Reading a minibinder interface on NifU

The surface this binder covers is made of helices and neighbouring loops, where positively charged side chains lie alongside nonpolar ones. It belongs to the nitrogen fixation protein NifU from Mycoplasmopsis agassizii, and the sequence shown may be a single domain of that protein.

Target sequence: MSSNKKYSRDEARNIIMKNYASQELENKNLNHENAHVQYSDTCADKLITTFEIENNIIKKIETNLSGCAIFKSSSKLFFKAILNKSLEEVEQLNEEYKKMIDGKDYDQNLMGILSIFDDVKKHFNRHSCAVIVSNFIDKKILKK

Starting minibinder, 63 residues: MSKKPEDMTFEEFKALMEKLKGKKASELTPEEREVAEYVVKNIDIKDDKMLDTAAKFYAILMN

Structure prediction before any mutation:
């Protein structure tokens, strides 16, 4: 029962703005020459990120994010959630996250704070921003 | 700036945000800070046009 929290609109707004502005995990020196890059075809969202994996555990993530509030906040929150997790745990989290943003039933306890993005399924523009980090995790971290 | 924040339009908020882009919080006038704080405190998360603008004002206030 301890992780069954639902977030109010005000709480979600504050979490989004805080993680948009946060300098956690930020490295402004990351670029296409020294990091992995994911662009959106139809908006200015740009994800530039590097990570280190030791013994199947994500030990470090640094990112340089440019884009909309949903994109930056979901990316920052997801990266914080996978830090120090095994790749198996990362895969579990990412599969559940994809279910959530596609409007399928999902484990709310597993998503935790990421559940603030569960209504993006109703808004095409928000969904397109929220999906970028999950695609990066699949393609670059999990190599799918 | 003599206009109260609650009387401003979305386009006026967006124009101000673009003017302030890249500034530190210490570089804001008292009037500009009042508008930025108003937007951050009063935005409805379901207002897509205002969410990005509010997030940018928040980032300026934290800078």
């Amino acid at each position: 029962m301890s992780s069954n929290k639902k977030y109010s609109r005000d709480e979600a707004r504050n979490i989004i703005m805080k993680n948009y502005a946060s300098q956690e995990l930020e490295n402004k020196n990351l670029n296409h020459e020294n990091a992995h890059v994911q662009y959106s075809d139809t908006c200015a969202d740009k994800l530039i990120t590097t990570f280190e994996i030791e013994n199947n555990i994500i030990k470090k993530i640094e990112t340089n994010l440019s884009g909309c509030a949903i994109f930056k906040s979901s990316s920052k929150l997801f990266f914080k959630a996978i830090l120090n997790k095994s790749l198996e745990e990362v895969e579990q989290l990412n599969e559940e996250y994809k279910k959530m943003i596609d409007g399928k039933d999902y484990d709310q306890n597993l998503m935790g704070i990421l559940s603030i993005f569960d209504d993006v399924k109703k808004h095409f523009n928000r969904h397109s921003c929220a999906v970028i980090v999950s695609n990066f995790i699949d393609k670059k971290i999990l190599k799918k | 700036m003599s206009k109260k924040p609650e009387d401003m339009t979305f386009e006026e908020f967006k124009a101000l945000m673009e003017k302030l882009k890249g500034k530190k919080a210490s570089e804001l006038t008292p009037e500009e800070r009042e508008v930025a704080e108003y937007v951050v405190k009063n935005i409805d998360i379901k207002d897509d046009k205002m969410l990005d603008t509010a997030a940018k004002f928040y980032a300026i206030l934290m800078n």

All structures and outcomes here are computed predictions, plausible but untested by experiment.

At the start, a binder loop lies against target Arg9, Ala12, Arg13, Ile16 and Arg126. The binder's third helix covers target Met17, Lys18, Tyr20, Ala21 and Cys68 through Ile70. Each mutant is made from and compared with the parent sequence, meaning the best design up to that point.

What does Ala55Leu do in the binder's third helix, where the alanine rests against target Tyr20?

Prediction: The mutant underperforms badly in silico, and Ala55 stays. The model cannot place the binder with confidence, so there are no new contacts to read. A likely explanation is that the helix lies too close to the tyrosine ring for leucine's branched side chain to fit.

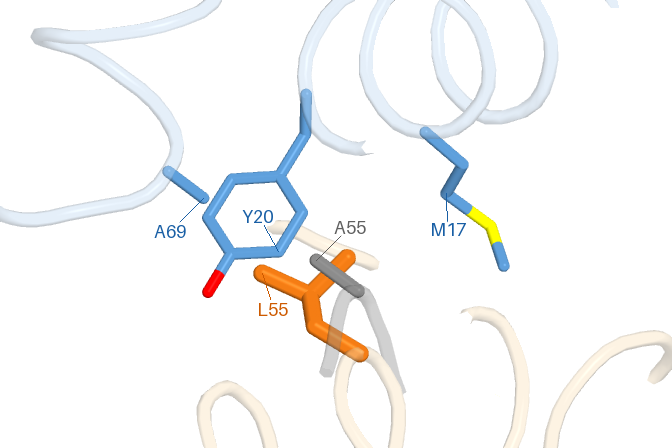
Ala55Leu beside target Met17, Tyr20 and Ala69, with the old side chain in gray, the new one in orange and target residues in blue. Only one of the repeated predictions is pictured each time, with dashes for its possible hydrogen bonds; the text goes by what most predictions agree on, which may be fewer bonds.

How does Ile43Gln fare in the binder's loop, where isoleucine leans on target Arg13 and also makes a backbone hydrogen bond to it?

Prediction: The edit is tolerated in silico but brings no clear gain, so it is not kept. Glutamine gives up the packing and retains the hydrogen bond. This suggests that the backbone, which both residues share, does the more useful work here.

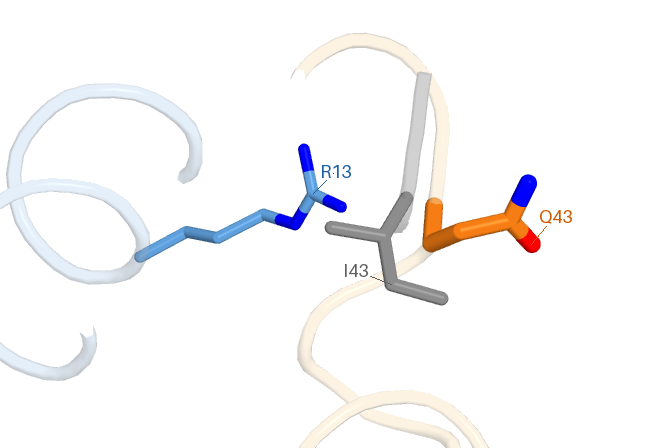
Ile43Gln next to target Arg13.

Binder Lys46, in the same loop, lies against target Arg9, with their positive charges close together. What follows from Lys46Asp?

Prediction: This mutant outperforms the parent sequence by a wide margin in silico and replaces it. Asp46 forms salt bridges with target Arg9 and Lys122, hydrogen bonds to His123, and fits against both Lys122 and His123. Elsewhere, binder Lys41 gains a backbone hydrogen bond to target Arg13, while binder Leu51 loses contact with target Ala69. Reversing the charge probably turns repulsion into attraction, enough to outweigh the nearby negative charge of target Asp119.

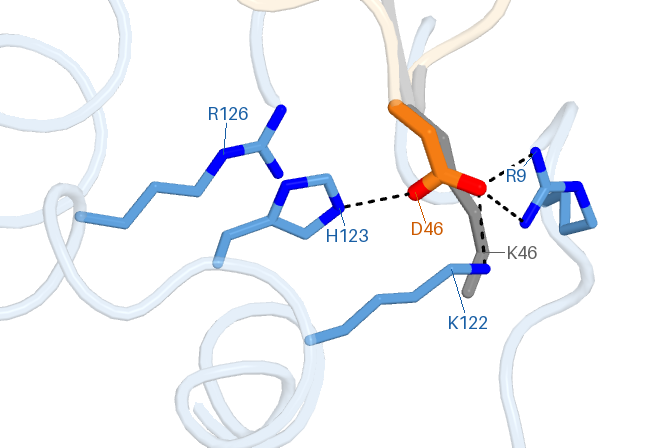
Lys46Asp among target Arg9, Lys122, His123 and Arg126.

What happens with Asp52Asn, at a third-helix position that touches target Cys68 and hydrogen bonds to the backbone of target Ala69?

Prediction: Performance is essentially unchanged in silico, and Asp52 remains. Asparagine keeps the hydrogen bond, though the Cys68 contact goes. A neutral amide can also accept a hydrogen bond, so the charge seems dispensable.

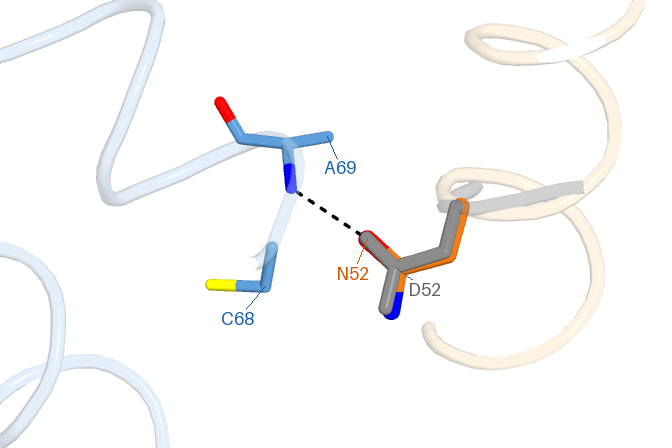
Asp52Asn with target Cys68 and Ala69.

Binder Met62, near the end of the third helix, has no consistent contact with the target. What is the effect of Met62Gln?

Prediction: The edit is predicted to be tolerated, and the parent sequence stands. Glutamine finds no steady partner either, which probably explains why the added polarity matters little.

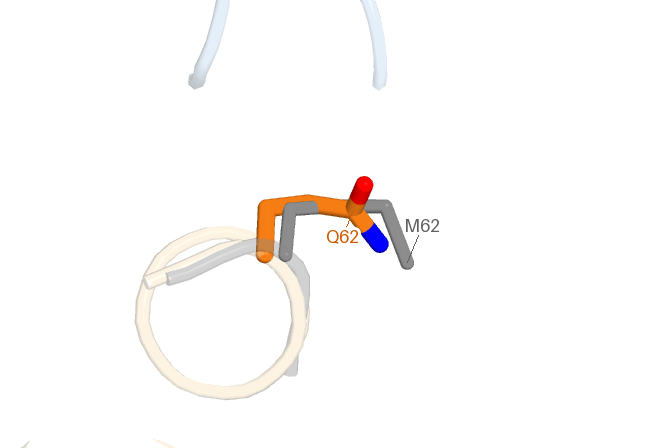
Met62Gln, with no target residue near enough to draw.

What comes of Ala54Arg, where the third-helix alanine only grazes target Met17?

Prediction: Arginine is predicted to be severely damaging and is dropped. It hydrogen bonds to target Asn14 and lies against Met17, but the binder shifts. Binder Lys41 and Ile43 both lose their backbone hydrogen bonds to target Arg13, and Ile43 trades its packing there for target Asp10. Making room for the long side chain appears to cost more than its new contacts return.

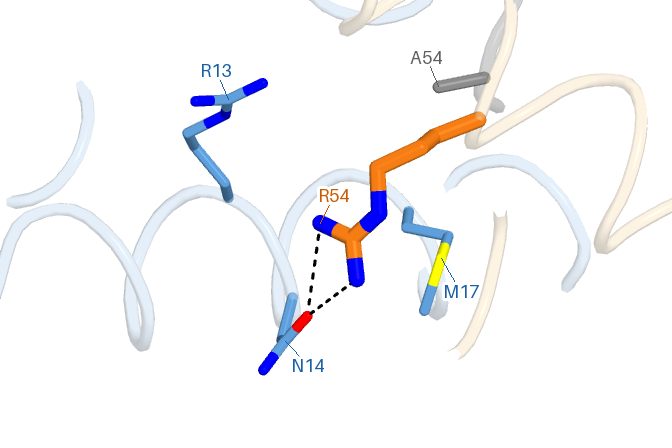
Ala54Arg near target Arg13, Asn14 and Met17.

Early in the third helix, binder Asp48 hydrogen bonds to target Asn125 and forms a salt bridge with target Arg126. How does Asp48His compare?

Prediction: It underperforms in silico, so Asp48 is retained. Histidine sits against target His123 and Arg126 and hydrogen bonds to His123, but the salt bridge is gone. Binder Asp46 also loses its bridge to target Lys122 and its hydrogen bond to His123, and binder Lys41 loses its bond to target Arg13. The mostly neutral ring probably cannot replace the charge, and it may compete with Asp46 for a partner.

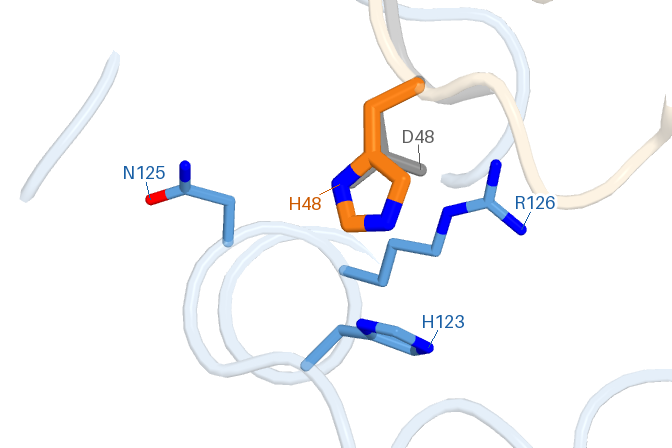
Asp48His with target His123, Asn125 and Arg126.

What does Asp46Trp do, given that the aspartate pairs with target Arg9 and Lys122 and hydrogen bonds to His123?

Prediction: In silico, the mutant underperforms the parent sequence by a long way and is set aside. No reliable placement of the binder emerges. Tryptophan removes the negative charge and brings a large ring into a polar site, and either change could be responsible.

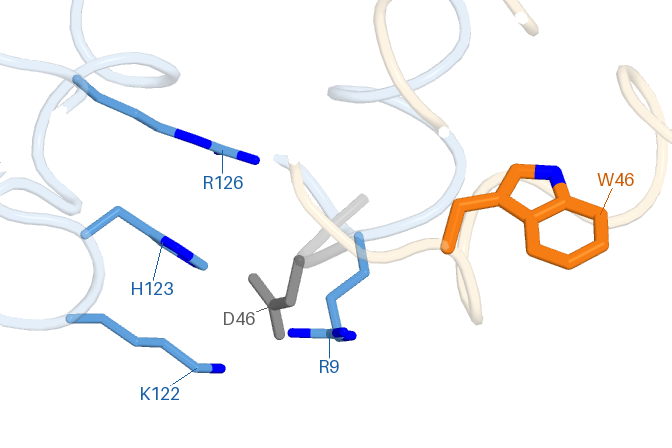
Asp46Trp laid onto the parent sequence's pose, with target Arg9, Lys122, His123 and Arg126.

Binder Val40, late in the second helix, rests on target Met17. What is the result of Val40Pro?

Prediction: The edit is predicted to be advantageous, and it joins Lys46Asp in the parent sequence. Proline keeps the Met17 contact and adds a backbone hydrogen bond to target Arg13. Farther away, binder Leu51 regains target Ala69, and binder Met62 settles against target Ala21. Proline has no backbone NH to donate, so the new bond must use its carbonyl. Its ring restricts the backbone and may shape the end of the helix in a way that seats the binder better.

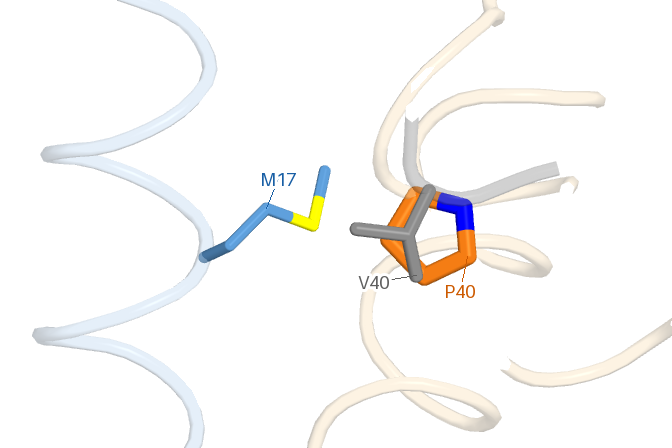
Val40Pro beside target Met17.

How does Glu31Asp fare at a second-helix position with no lasting target contact?

Prediction: The mutant is level with the parent sequence in silico and is not adopted. Aspartate also stays clear of the target. Shortening a side chain away from the interface while keeping its charge would be expected to do little.

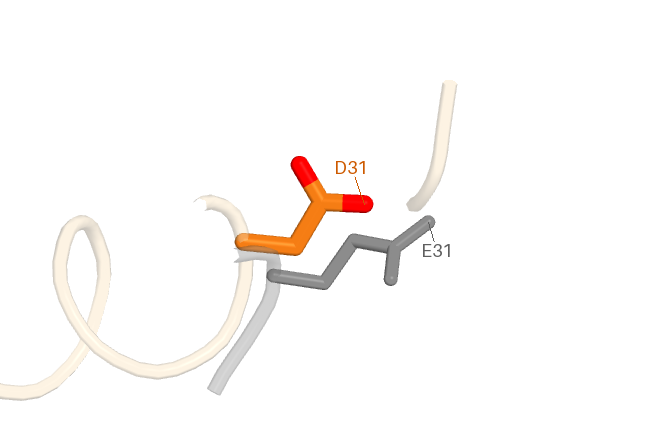
Glu31Asp, with no target residue within drawing range.

With Pro40 in place, binder Asp52 still touches target Cys68 and bonds to the backbone of target Ala69. What does Asp52Asn do in this setting?

Prediction: Once more it is tolerated in silico without being carried forward. The hydrogen bond survives and the Cys68 contact does not, supporting the idea that neither the charge nor that contact is essential.

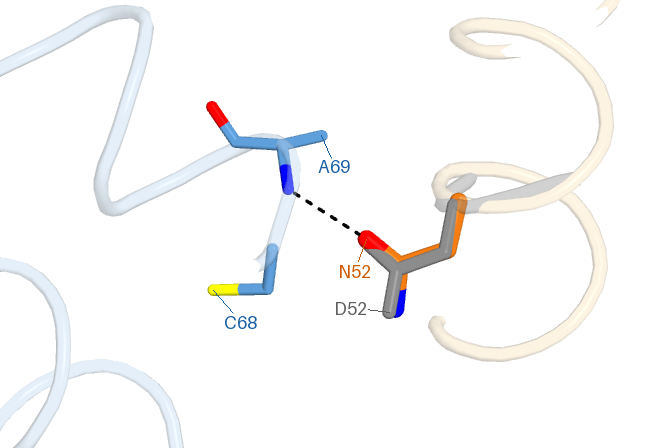
Asp52Asn alongside target Cys68 and Ala69.

And what of Met62Gln, now that the methionine reaches target Ala21?

Prediction: The computed outcome hardly moves, and Met62 stays. Glutamine only brushes target Ala21, and binder Ala59 loses its contact with that residue too. Packing at this end of the helix seems to contribute little.

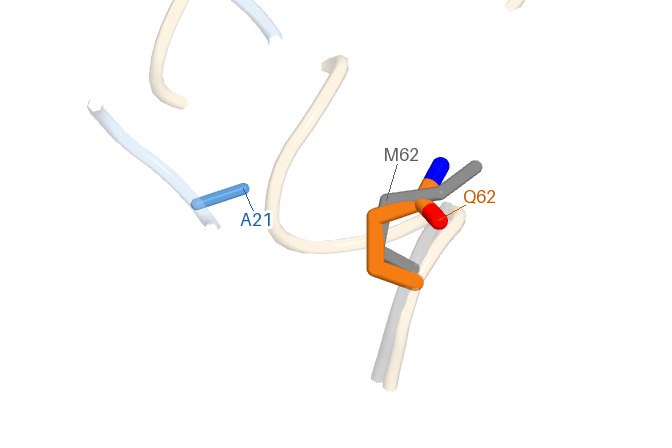
Met62Gln next to target Ala21.

What happens when Asp46Asn replaces the carboxylate that engages target Arg9, Lys122 and His123 with an amide?

Prediction: The edit is predicted to be damaging, and Asp46 is kept. Asparagine makes only glancing contact with target Arg9, Asp119, His123 and Arg126, although binder Asp48 gains packing against Arg126. Both salt bridges and the hydrogen bond disappear. Since the two side chains are nearly the same size, the missing charge is the likely cause.

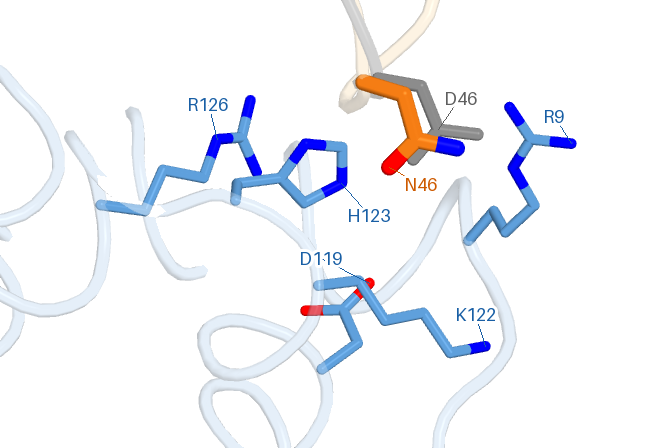
Asp46Asn among target Arg9, Asp119, Lys122, His123 and Arg126.

How does Asp46Glu compare, adding one carbon to the side chain that bridges target Arg9 and Lys122 and bonds to His123?

Prediction: Glutamate underperforms aspartate in silico and is not kept. It holds the salt bridge to target Arg9 and the hydrogen bond to His123, but loses Lys122 and sits near the negative charge of target Asp119. Charge alone is apparently insufficient, and the shorter aspartate seems to place it where both positive partners can reach.

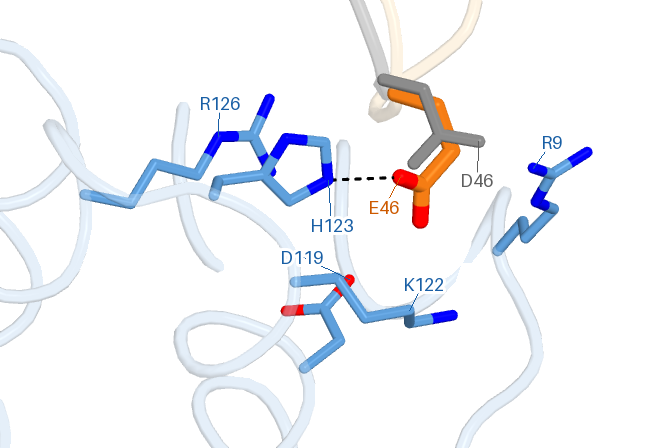
Asp46Glu with target Arg9, Asp119, Lys122, His123 and Arg126.

Binder Tyr58, on the third helix, lies across target Met17, Lys18 and Ala21. What follows from Tyr58Lys?

Prediction: Lysine is predicted to be tolerated, with no gain to displace Tyr58. It keeps contact with target Met17 and Ala21 and loses Lys18. Its flexible hydrocarbon stem may stand in for part of the aromatic ring.

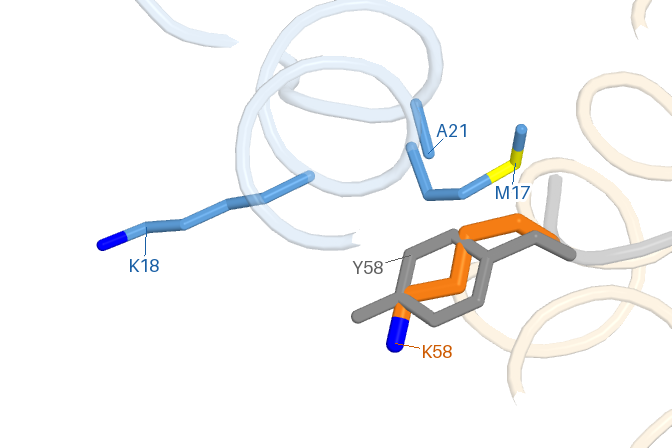
Tyr58Lys beside target Met17, Lys18 and Ala21.

What is the effect of Asp47Met in the binder's loop, where the aspartate only skims target Arg126?

Prediction: The mutant underperforms sharply in silico, leaving the parent sequence as it is. The model finds no dependable bound arrangement, and the faint original contact does not explain so large a loss. The aspartate might support the turn into the third helix, as aspartates often do at helix starts, but that is conjecture.

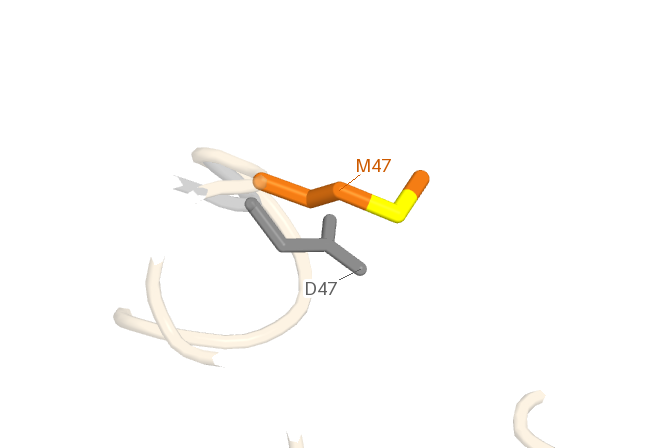
Asp47Met, with no target residue close enough to show.

What does Tyr58Arg do in place of the ring that covers target Met17, Lys18 and Ala21?

Prediction: This edit is predicted to be highly damaging, and Tyr58 stays. Arginine touches target Met17 and Ala21 just as lysine does, and binder Leu51 gains contact with target Met17. These contacts do not account for the result. Nor does positive charge alone, because lysine is tolerated, though arginine's broader, stiffer tip may be harder to accommodate.

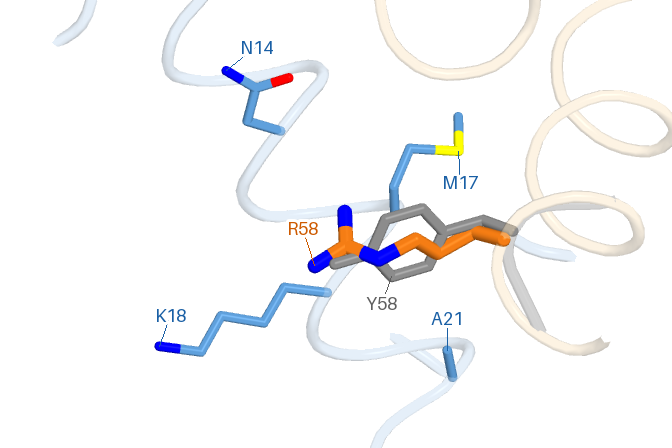
Tyr58Arg near target Asn14, Met17, Lys18 and Ala21.

The best design overall carries Lys46Asp and Val40Pro. It far outperforms the starting design in silico, and its interface is modelled with confidence.

Final sequence: MSKKPEDMTFEEFKALMEKLKGKKASELTPEEREVAEYVPKNIDIDDDKMLDTAAKFYAILMN

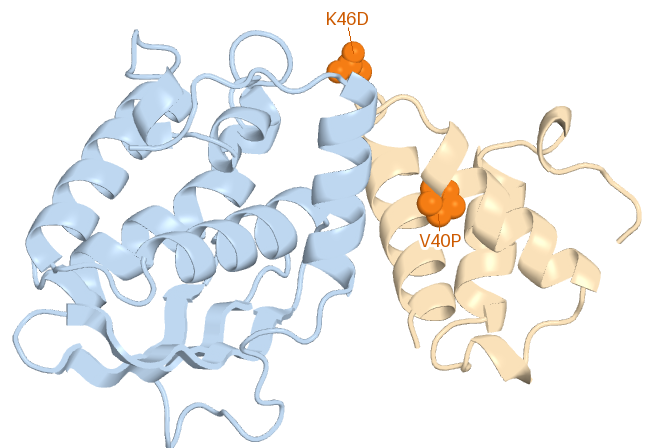
The whole final complex, with the target in pale blue, the binder in pale orange and the side chains from Val40Pro and Lys46Asp as orange spheres.

The predictions favor a binder that meets this target's positive patch with precisely placed negative charges. Binder position 46 does best with aspartate, which reaches target Arg9, Lys122 and His123 together. Binder Asp48 complements it at target Asn125 and Arg126, and Asp47 is worth preserving despite its slight contact.

They also favor backbone hydrogen bonds from binder positions 40, 41 and 43 to target Arg13, with proline preferred over valine at 40. Small side chains suit binder positions 54 and 55, against target Met17 and Tyr20. Binder Ile45 packs against target Arg9, Ala12, Arg13 and Ile16, and binder Leu51 against target Ala69 and Ile70, although no mutant tests either position.

The modelled interface accepts glutamine at binder position 43 or 62, asparagine at 52 and lysine at 58. The choices it disfavors are lysine, asparagine, glutamate or tryptophan at 46, methionine at 47, histidine at 48, leucine at 55, and arginine at 54 or 58.